# Side-chain swaps in a minibinder against a UPF0125 protein

A tryptophan, the only one in the target, sits on a strand at the binding site, which also offers tyrosines, arginines, lysines and several loops. The target is the UPF0125 protein SAMN05428948_1692 from Oxalobacteraceae, and its partner is a helical minibinder of 69 residues. Every structure and binding outcome here is a computed prediction, and none comes from an experiment.

Target sequence: MADLLQVQVWYASALSQVRRDVSVEAGTTIEQAIVQSGILTDIPGIDLAQQPVGLYGKKRPLDTVLRARDRIEIYRPLVADPKVAKRRRAAKDASGTTT

Starting binder: SFDDLSFAEQERLAKKIAEEALRRARQAGDEDNAYEYSREVARERGVDPKNDALDFLVANYIAMMLLQQ

The predicted pose of the binder on its target:
Amino acid sequence: MADLLQVQVWYASALSQVRRDVSVEAGTTIEQAIVQSGILTDIPGIDLAQQPVGLYGKKRPLDTVLRARDRIEIYRPLVADPKVAKRRRAAKDASGTTT
Amino acid sequence: SFDDLSFAEQERLAKKIAEEALRRARQAGDEDNAYEYSREVARERGVDPKNDALDFLVANYIAMMLLQQ
Repeated sequence: MADLLQVQVWYASALSQVRRDVSVEAGTTIEQAIVQSGILTDIPGIDLAQQPVGLYGKKRPLDTVLRARDRIEIYRPLVADPKVAKRRRAAKDASGTTT
Repeated sequence: SFDDLSFAEQERLAKKIAEEALRRARQAGDEDNAYEYSREVARERGVDPKNDALDFLVANYIAMMLLQQ
């Protein structure tokens, strides 16, 4: 019989922060635990095909086999650097007289 | 407190903490453990490193910054 492992699934956005405790069988992968947690149903904007996942700040493949007390993190991509966007606008306004 | 900041402010602070943590890890030749450096950086900035909201955002930024490298 498979032993149960206690893992967590974490996600945060401007609207909510969600943390799910999940009991999974040994051999369960990151993707399987995310599905089992129900977080995809509760936050339909999460798309595992486009969003990286990882453990404790390190990106991992979706088929990574979990260990007890793993903390699964669903990352938001860095879509735009606010510094770069602001600089483009400022350069446009300043007529390009300085760098 | 960290939890009282807007999400945009939380992200900005978490990004600063992640950037400094990554910088320290690289200087030490320990880039793979950059997340571990973030706890001391958070404390130096007066933020509880065990705060869950901070912890996730810092982890998110570190992971994404390492992907860009």

Each design makes one swap in the baseline, which is the best binder so far and at first the starting sequence.

1. Problem: What happens when Glu11Ser puts a small, neutral side chain on the binder's first helix? Solution: Predicted binding is about the same, and the baseline stays. Glu11 forms a salt bridge with target Arg76, whereas serine finds no lasting partner. Binder Met64 also loses contact with target Pro52. The bridge appears dispensable, perhaps because pairing two charges barely repays the cost of taking them out of water.

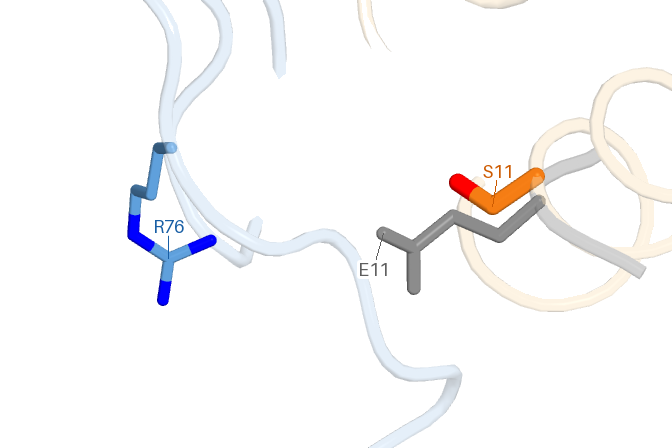
Glu11Ser beside target Arg76, with the old side chain in gray, the new one in orange and the target's residues in blue. Only one of the repeated predictions is pictured each time, with dashes for its possible hydrogen bonds; a bond that most other predictions lack is treated as absent in the text.

2. Problem: How does Glu11Asp fare, with the same charge on a shorter side chain? Solution: It scores below the baseline and is dropped. Aspartate also gives up the bridge to target Arg76, and hydrogen bonds disappear from binder Asp32, Tyr35 and Asn60 to target Lys58, Arg71 and Arg76, respectively. Since serine loses the bridge harmlessly, this wider disturbance is the likelier cause.

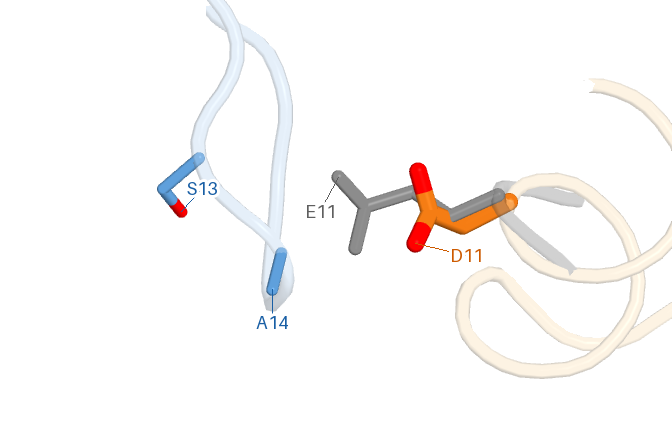
Glu11Asp near target Ser13 and Ala14, with the old binder laid onto the new pose.

3. Problem: On the binder's third helix, what follows when Phe56Val trades a ring for a small branched group? Solution: Expected affinity hardly moves, so Phe56 stays. The ring lies against target Trp10, Tyr11, Ala12 and Glu73, while valine touches Trp10 and Arg71. Elsewhere, the salt bridge from binder Asp52 to target Arg19 is among the contacts lost. A compact hydrophobic contact with Trp10 may be enough in this baseline.

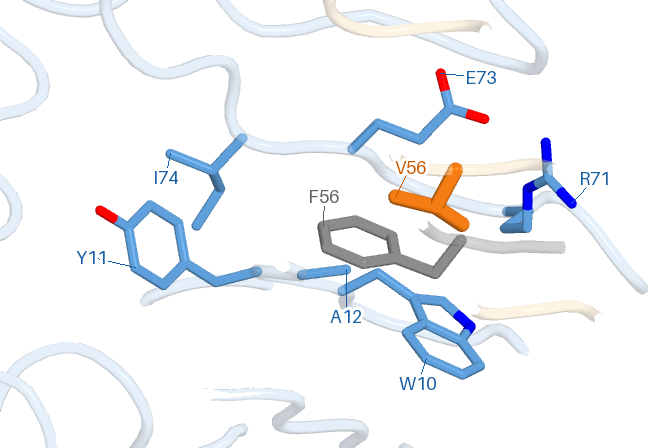
Phe56Val among target Trp10, Tyr11, Ala12, Arg71 and Glu73.

4. Problem: What does a larger ring do on the first helix, as in Phe7Trp? Solution: The design scores level with the baseline and is not adopted. Both rings rest on target Ser13 and Ala14, but tryptophan reaches Ala12 and Gln17 and leaves Arg76. The extra surface seems to exchange one set of contacts for another of similar worth.

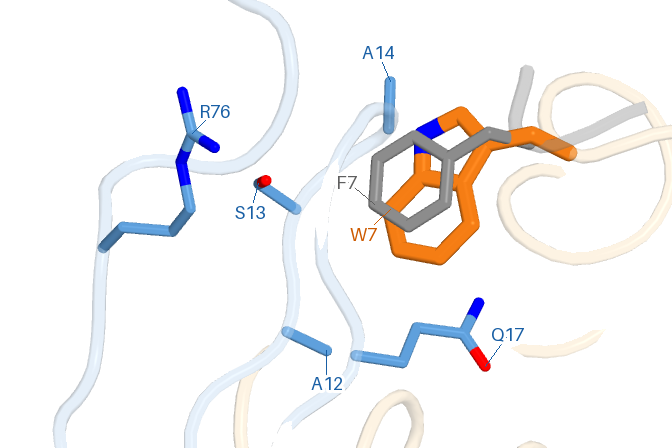
Phe7Trp with target Ala12, Ser13, Ala14, Gln17 and Arg76.

5. Problem: Asp55Leu replaces an acid on the third helix with a hydrocarbon of similar shape. What is the result? Solution: The swap is expected to reduce affinity, and Asp55 is retained. Aspartate pairs with target Arg71, while leucine cannot answer that charge and settles against nothing. A backbone hydrogen bond between binder Asp32 and target Lys58 also goes, but it vanishes in neutral designs too, which points to the salt bridge as the real cost.

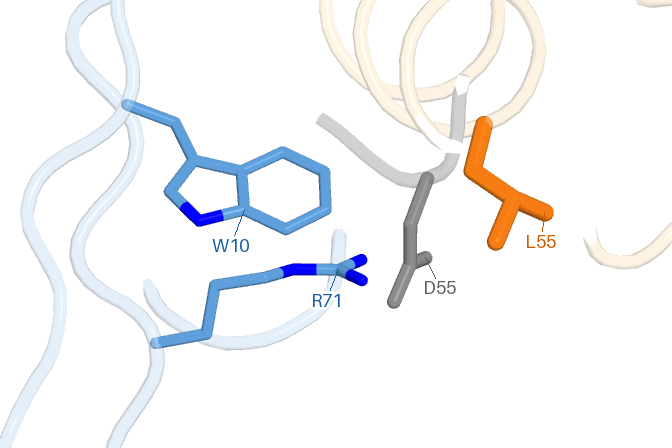
Asp55Leu beside target Trp10 and Arg71.

6. Problem: Farther along that helix, how does Met64Val compare? Solution: The modelled interaction gets weaker, so the baseline holds. Methionine stretches across target Pro52, Tyr75, Pro77 and Leu78, and valine keeps only the last two. Polar links from binder Tyr35 to target Arg71 and from binder Asp52 to target Arg19 also break. Shorter reach may be responsible, along with the poorer fit of a beta-branched residue in a helix.

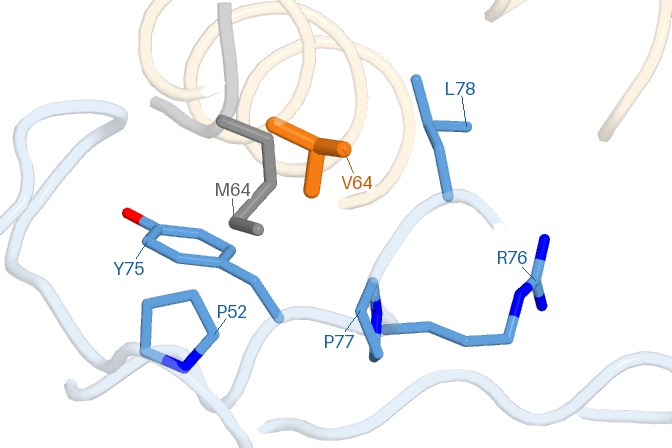
Met64Val with target Pro52, Tyr75, Pro77 and Leu78.

7. Problem: What comes of Gln10Met, which replaces an amide with a thioether on the first helix? Solution: The predicted gain is large, and this design becomes the baseline. Glutamine only grazes target Gln17, and methionine has no persistent target contact, so direct contacts do not explain the result. Nearby, binder Phe7 adds packing against target Ala12 and Gln17. Methionine, about one helical turn away, may help position that ring or steady the binder's fold.

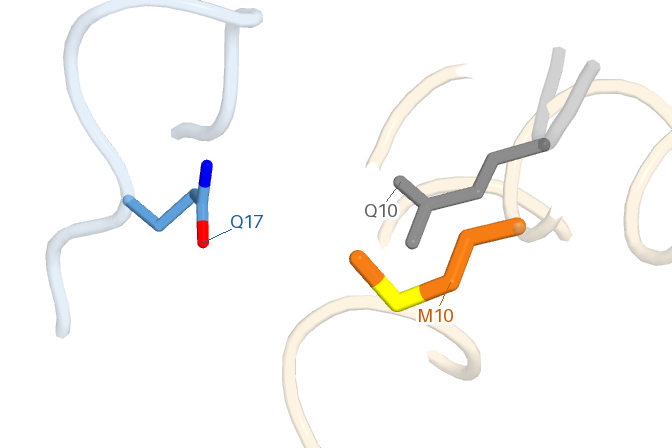
Gln10Met near target Gln17.

8. Problem: With Met10 in place, what does Tyr35Ile do on the second helix? Solution: Predicted binding is weaker, and the swap is set aside. Tyrosine lies against target Tyr56 and Arg71 and hydrogen-bonds to the latter. Isoleucine meets target Gly57 and Lys58 instead, the binder shifts, and its Asp52 loses the bridge to target Arg19. Hydrophobic character alone apparently cannot stand in for the tyrosine.

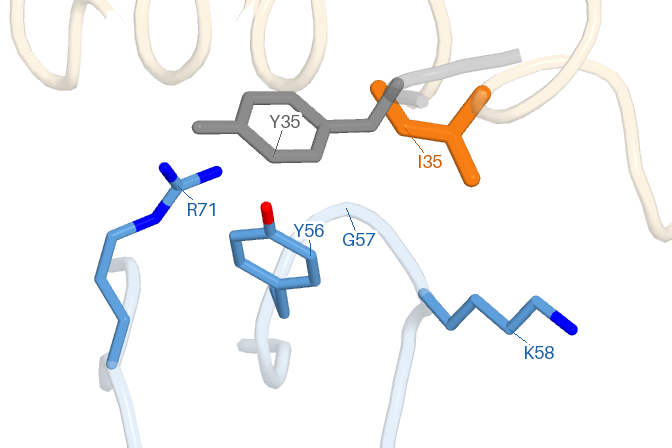
Tyr35Ile with target Tyr56, Gly57, Lys58 and Arg71.

9. Problem: And what if Tyr35Asp puts a negative charge there? Solution: This is a predicted loss, leaving Tyr35 in place. Aspartate forms a salt bridge with target Lys58 but abandons Tyr56 and Arg71. The binder again changes position, and its Glu11 parts from target Arg76. A well-matched charge pair does not seem to repay the lost aromatic packing.

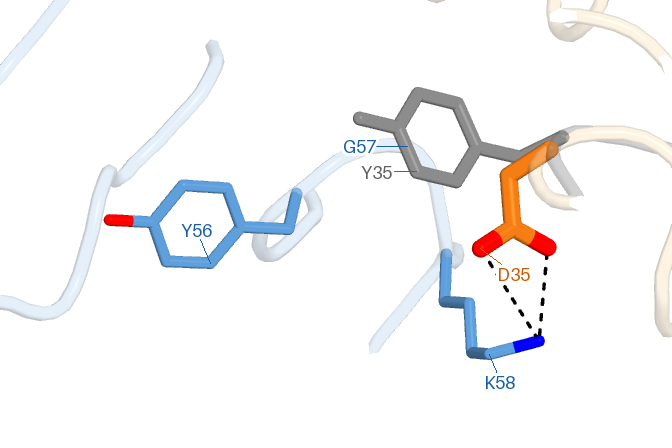
Tyr35Asp by target Tyr56, Gly57 and Lys58, with the old binder laid onto the new pose.

10. Problem: How does Asn60Met, a longer and less polar residue on the third helix, affect binding? Solution: It is expected to enhance affinity, and it joins Met10 in the baseline. Asparagine touches target Tyr75 and Leu78 and hydrogen-bonds to the backbone of Arg76. Methionine gives up that bond and lies along Tyr75 and Arg76, whose ring and long carbon chain plausibly suit it. Other changes may contribute: binder Phe7 moves toward target Leu15 and Ser16, and binder Ala53 gains a backbone hydrogen bond to target Gln17. Binder Tyr35, meanwhile, loses its bond to target Arg71.

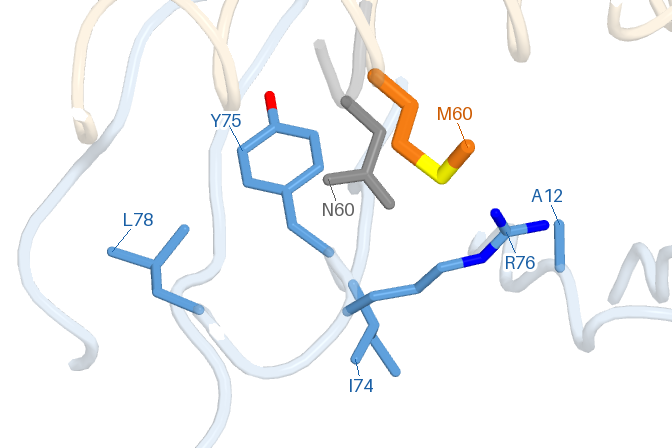
Asn60Met with target Tyr75, Arg76 and Leu78.

11. Problem: In this new baseline, what is the effect of Tyr35Gln, a neutral polar swap? Solution: The design scores far below the baseline and is discarded. Glutamine touches target Gly57 in place of Tyr56, and binder Asp52, Ala63 and Leu67 each lose a contact. All three replacements for Tyr35 leave target Tyr56 and all do worse, which suggests that the contact between the rings helps seat the binder.

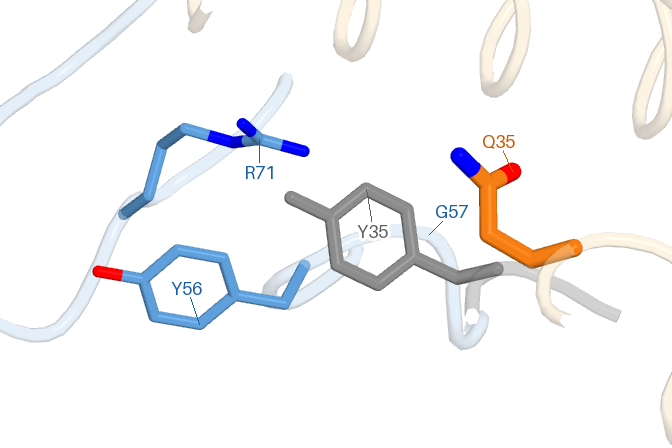
Tyr35Gln beside target Tyr56, Gly57 and Arg71.

12. Problem: What happens when Met60Gly removes a side chain from the third helix altogether? Solution: The modelled interaction gets much weaker, so Met60 stays. Where methionine covers target Tyr75 and Arg76, glycine merely brushes Tyr75. No other contacts change, making lost packing a likely cause, although glycine's flexibility may also loosen the helix.

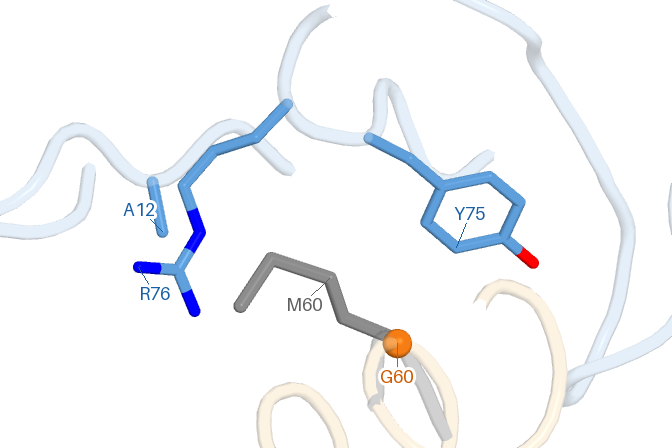
Met60Gly with target Ala12, Tyr75 and Arg76.

13. Problem: How does Asn33His, in a binder loop, turn out? Solution: Predicted binding is essentially unchanged, and the baseline keeps Asn33. Neither side chain holds a stable contact with the target, and the rest of the interface stays as it is. This position probably has little say in recognition.

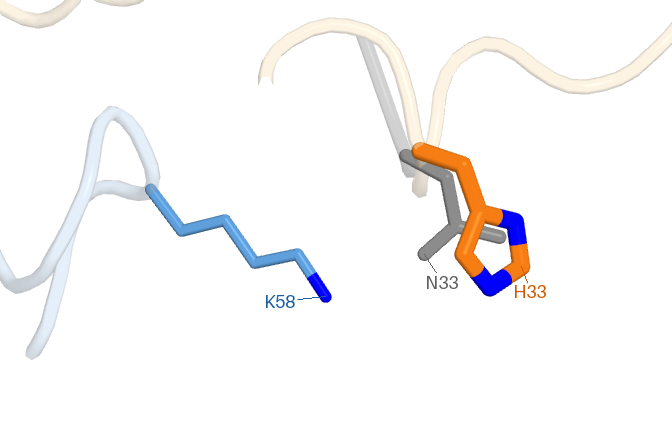
Asn33His near target Lys58.

14. Problem: Back on the third helix, what does Phe56Met do by exchanging a ring for a flexible chain? Solution: It brings a large predicted loss and is rejected. Methionine keeps the ring's target partners, Trp10, Tyr11, Ala12 and Glu73, and even adds Tyr75, so local contacts offer no clear explanation. Elsewhere, binder Phe7 slips back from target Leu15 and Ser16, and binder Ala53 loses its hydrogen bond to target Gln17. Undoing that arrangement may be the cost. Because valine is tolerated in the earlier baseline, we cannot conclude that a ring is always required.

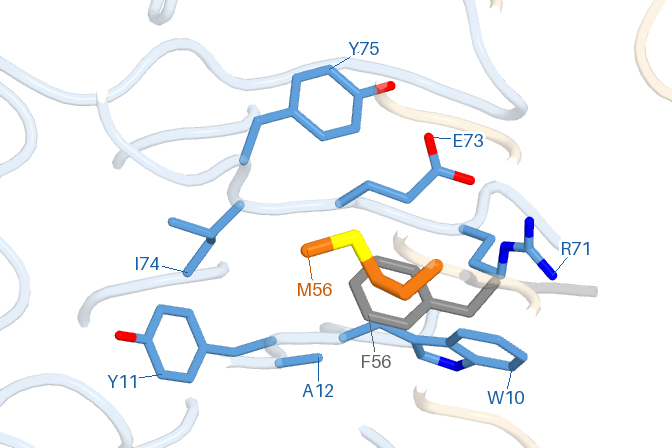
Phe56Met among target Trp10, Tyr11, Ala12, Glu73 and Tyr75.

15. Problem: Near the end of the third helix, how does Leu67Tyr perform? Solution: Affinity is expected to fall, and Leu67 remains. Leucine nestles against target Pro52, Lys59 and Leu78, while tyrosine contacts Lys58 and Lys59. Binder Tyr61 also loses a hydrogen bond to target Arg76. The larger ring may fit poorly against the hydrophobic surface that the proline and leucine provide.

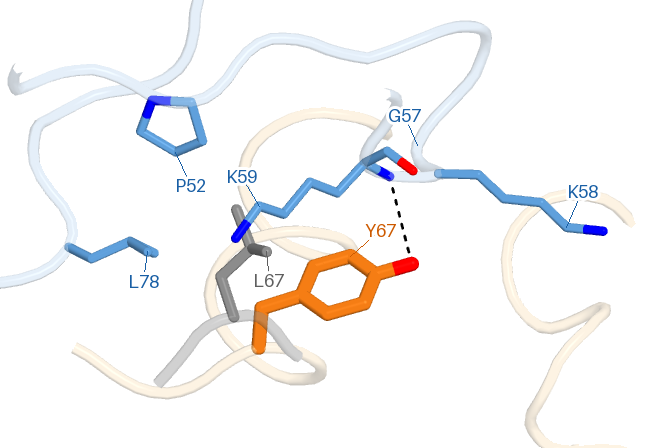
Leu67Tyr with target Pro52, Lys58, Lys59 and Leu78.

16. Problem: What does Ala59Lys do, with a long, positive side chain in the middle of the third helix? Solution: Predicted binding is far weaker, and the baseline stands. Alanine's methyl group sits against target Tyr56. With lysine the binder cannot be placed reliably, so its contacts are unknown. Crowding is a plausible cause, as is repulsion from target Arg71.

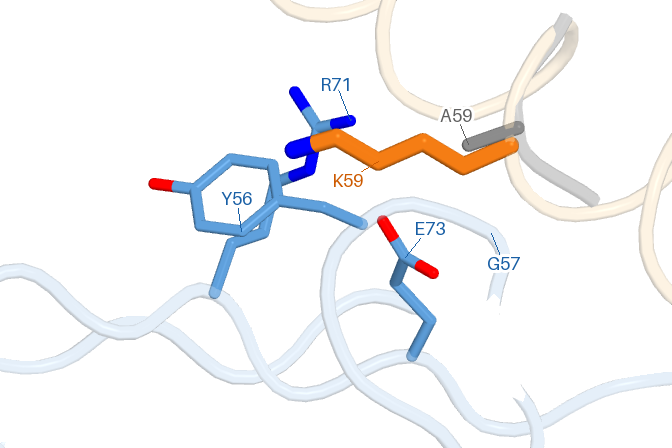
Ala59Lys laid onto the earlier design's pose, near target Tyr56, Gly57, Arg71 and Glu73.

The best design overall is Gln10Met + Asn60Met, which has a confidently modelled interface and much stronger predicted binding than the start.

Final binder: SFDDLSFAEMERLAKKIAEEALRRARQAGDEDNAYEYSREVARERGVDPKNDALDFLVAMYIAMMLLQQ

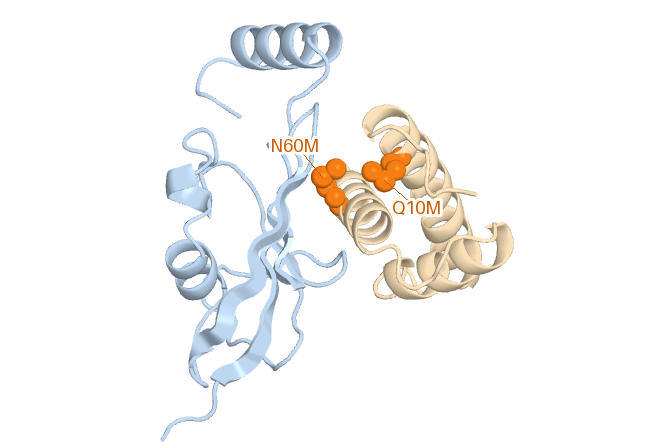
The whole final complex, with the target in pale blue, the binder in pale orange and the side chains from Gln10Met + Asn60Met as orange spheres.

What, then, does this target want from a binder? The predictions favor a third helix that combines acids with hydrophobic packing. Binder Asp55 pairs with target Arg71, and the untested Asp52 with target Arg19. Binder Phe56 covers the patch around target Trp10, and binder Met60 lies on target Tyr75 and Arg76. Methionine's reach is preferred to valine at binder position 64, and leucine to tyrosine at 67. Target Tyr56 is best met by the binder's aromatic Tyr35 and small Ala59. On the first helix, the predictions favor Met10, apparently for an indirect effect, and accept either ring tried at position 7.

They argue against replacing binder Tyr35, removing the acid at 55, or placing aspartate at 11, methionine at 56, lysine at 59 or glycine at 60. They also suggest judging each salt bridge separately: the one to target Arg71 appears valuable, the one to Arg76 appears optional, and a new one to Lys58 does not make up for leaving Tyr56.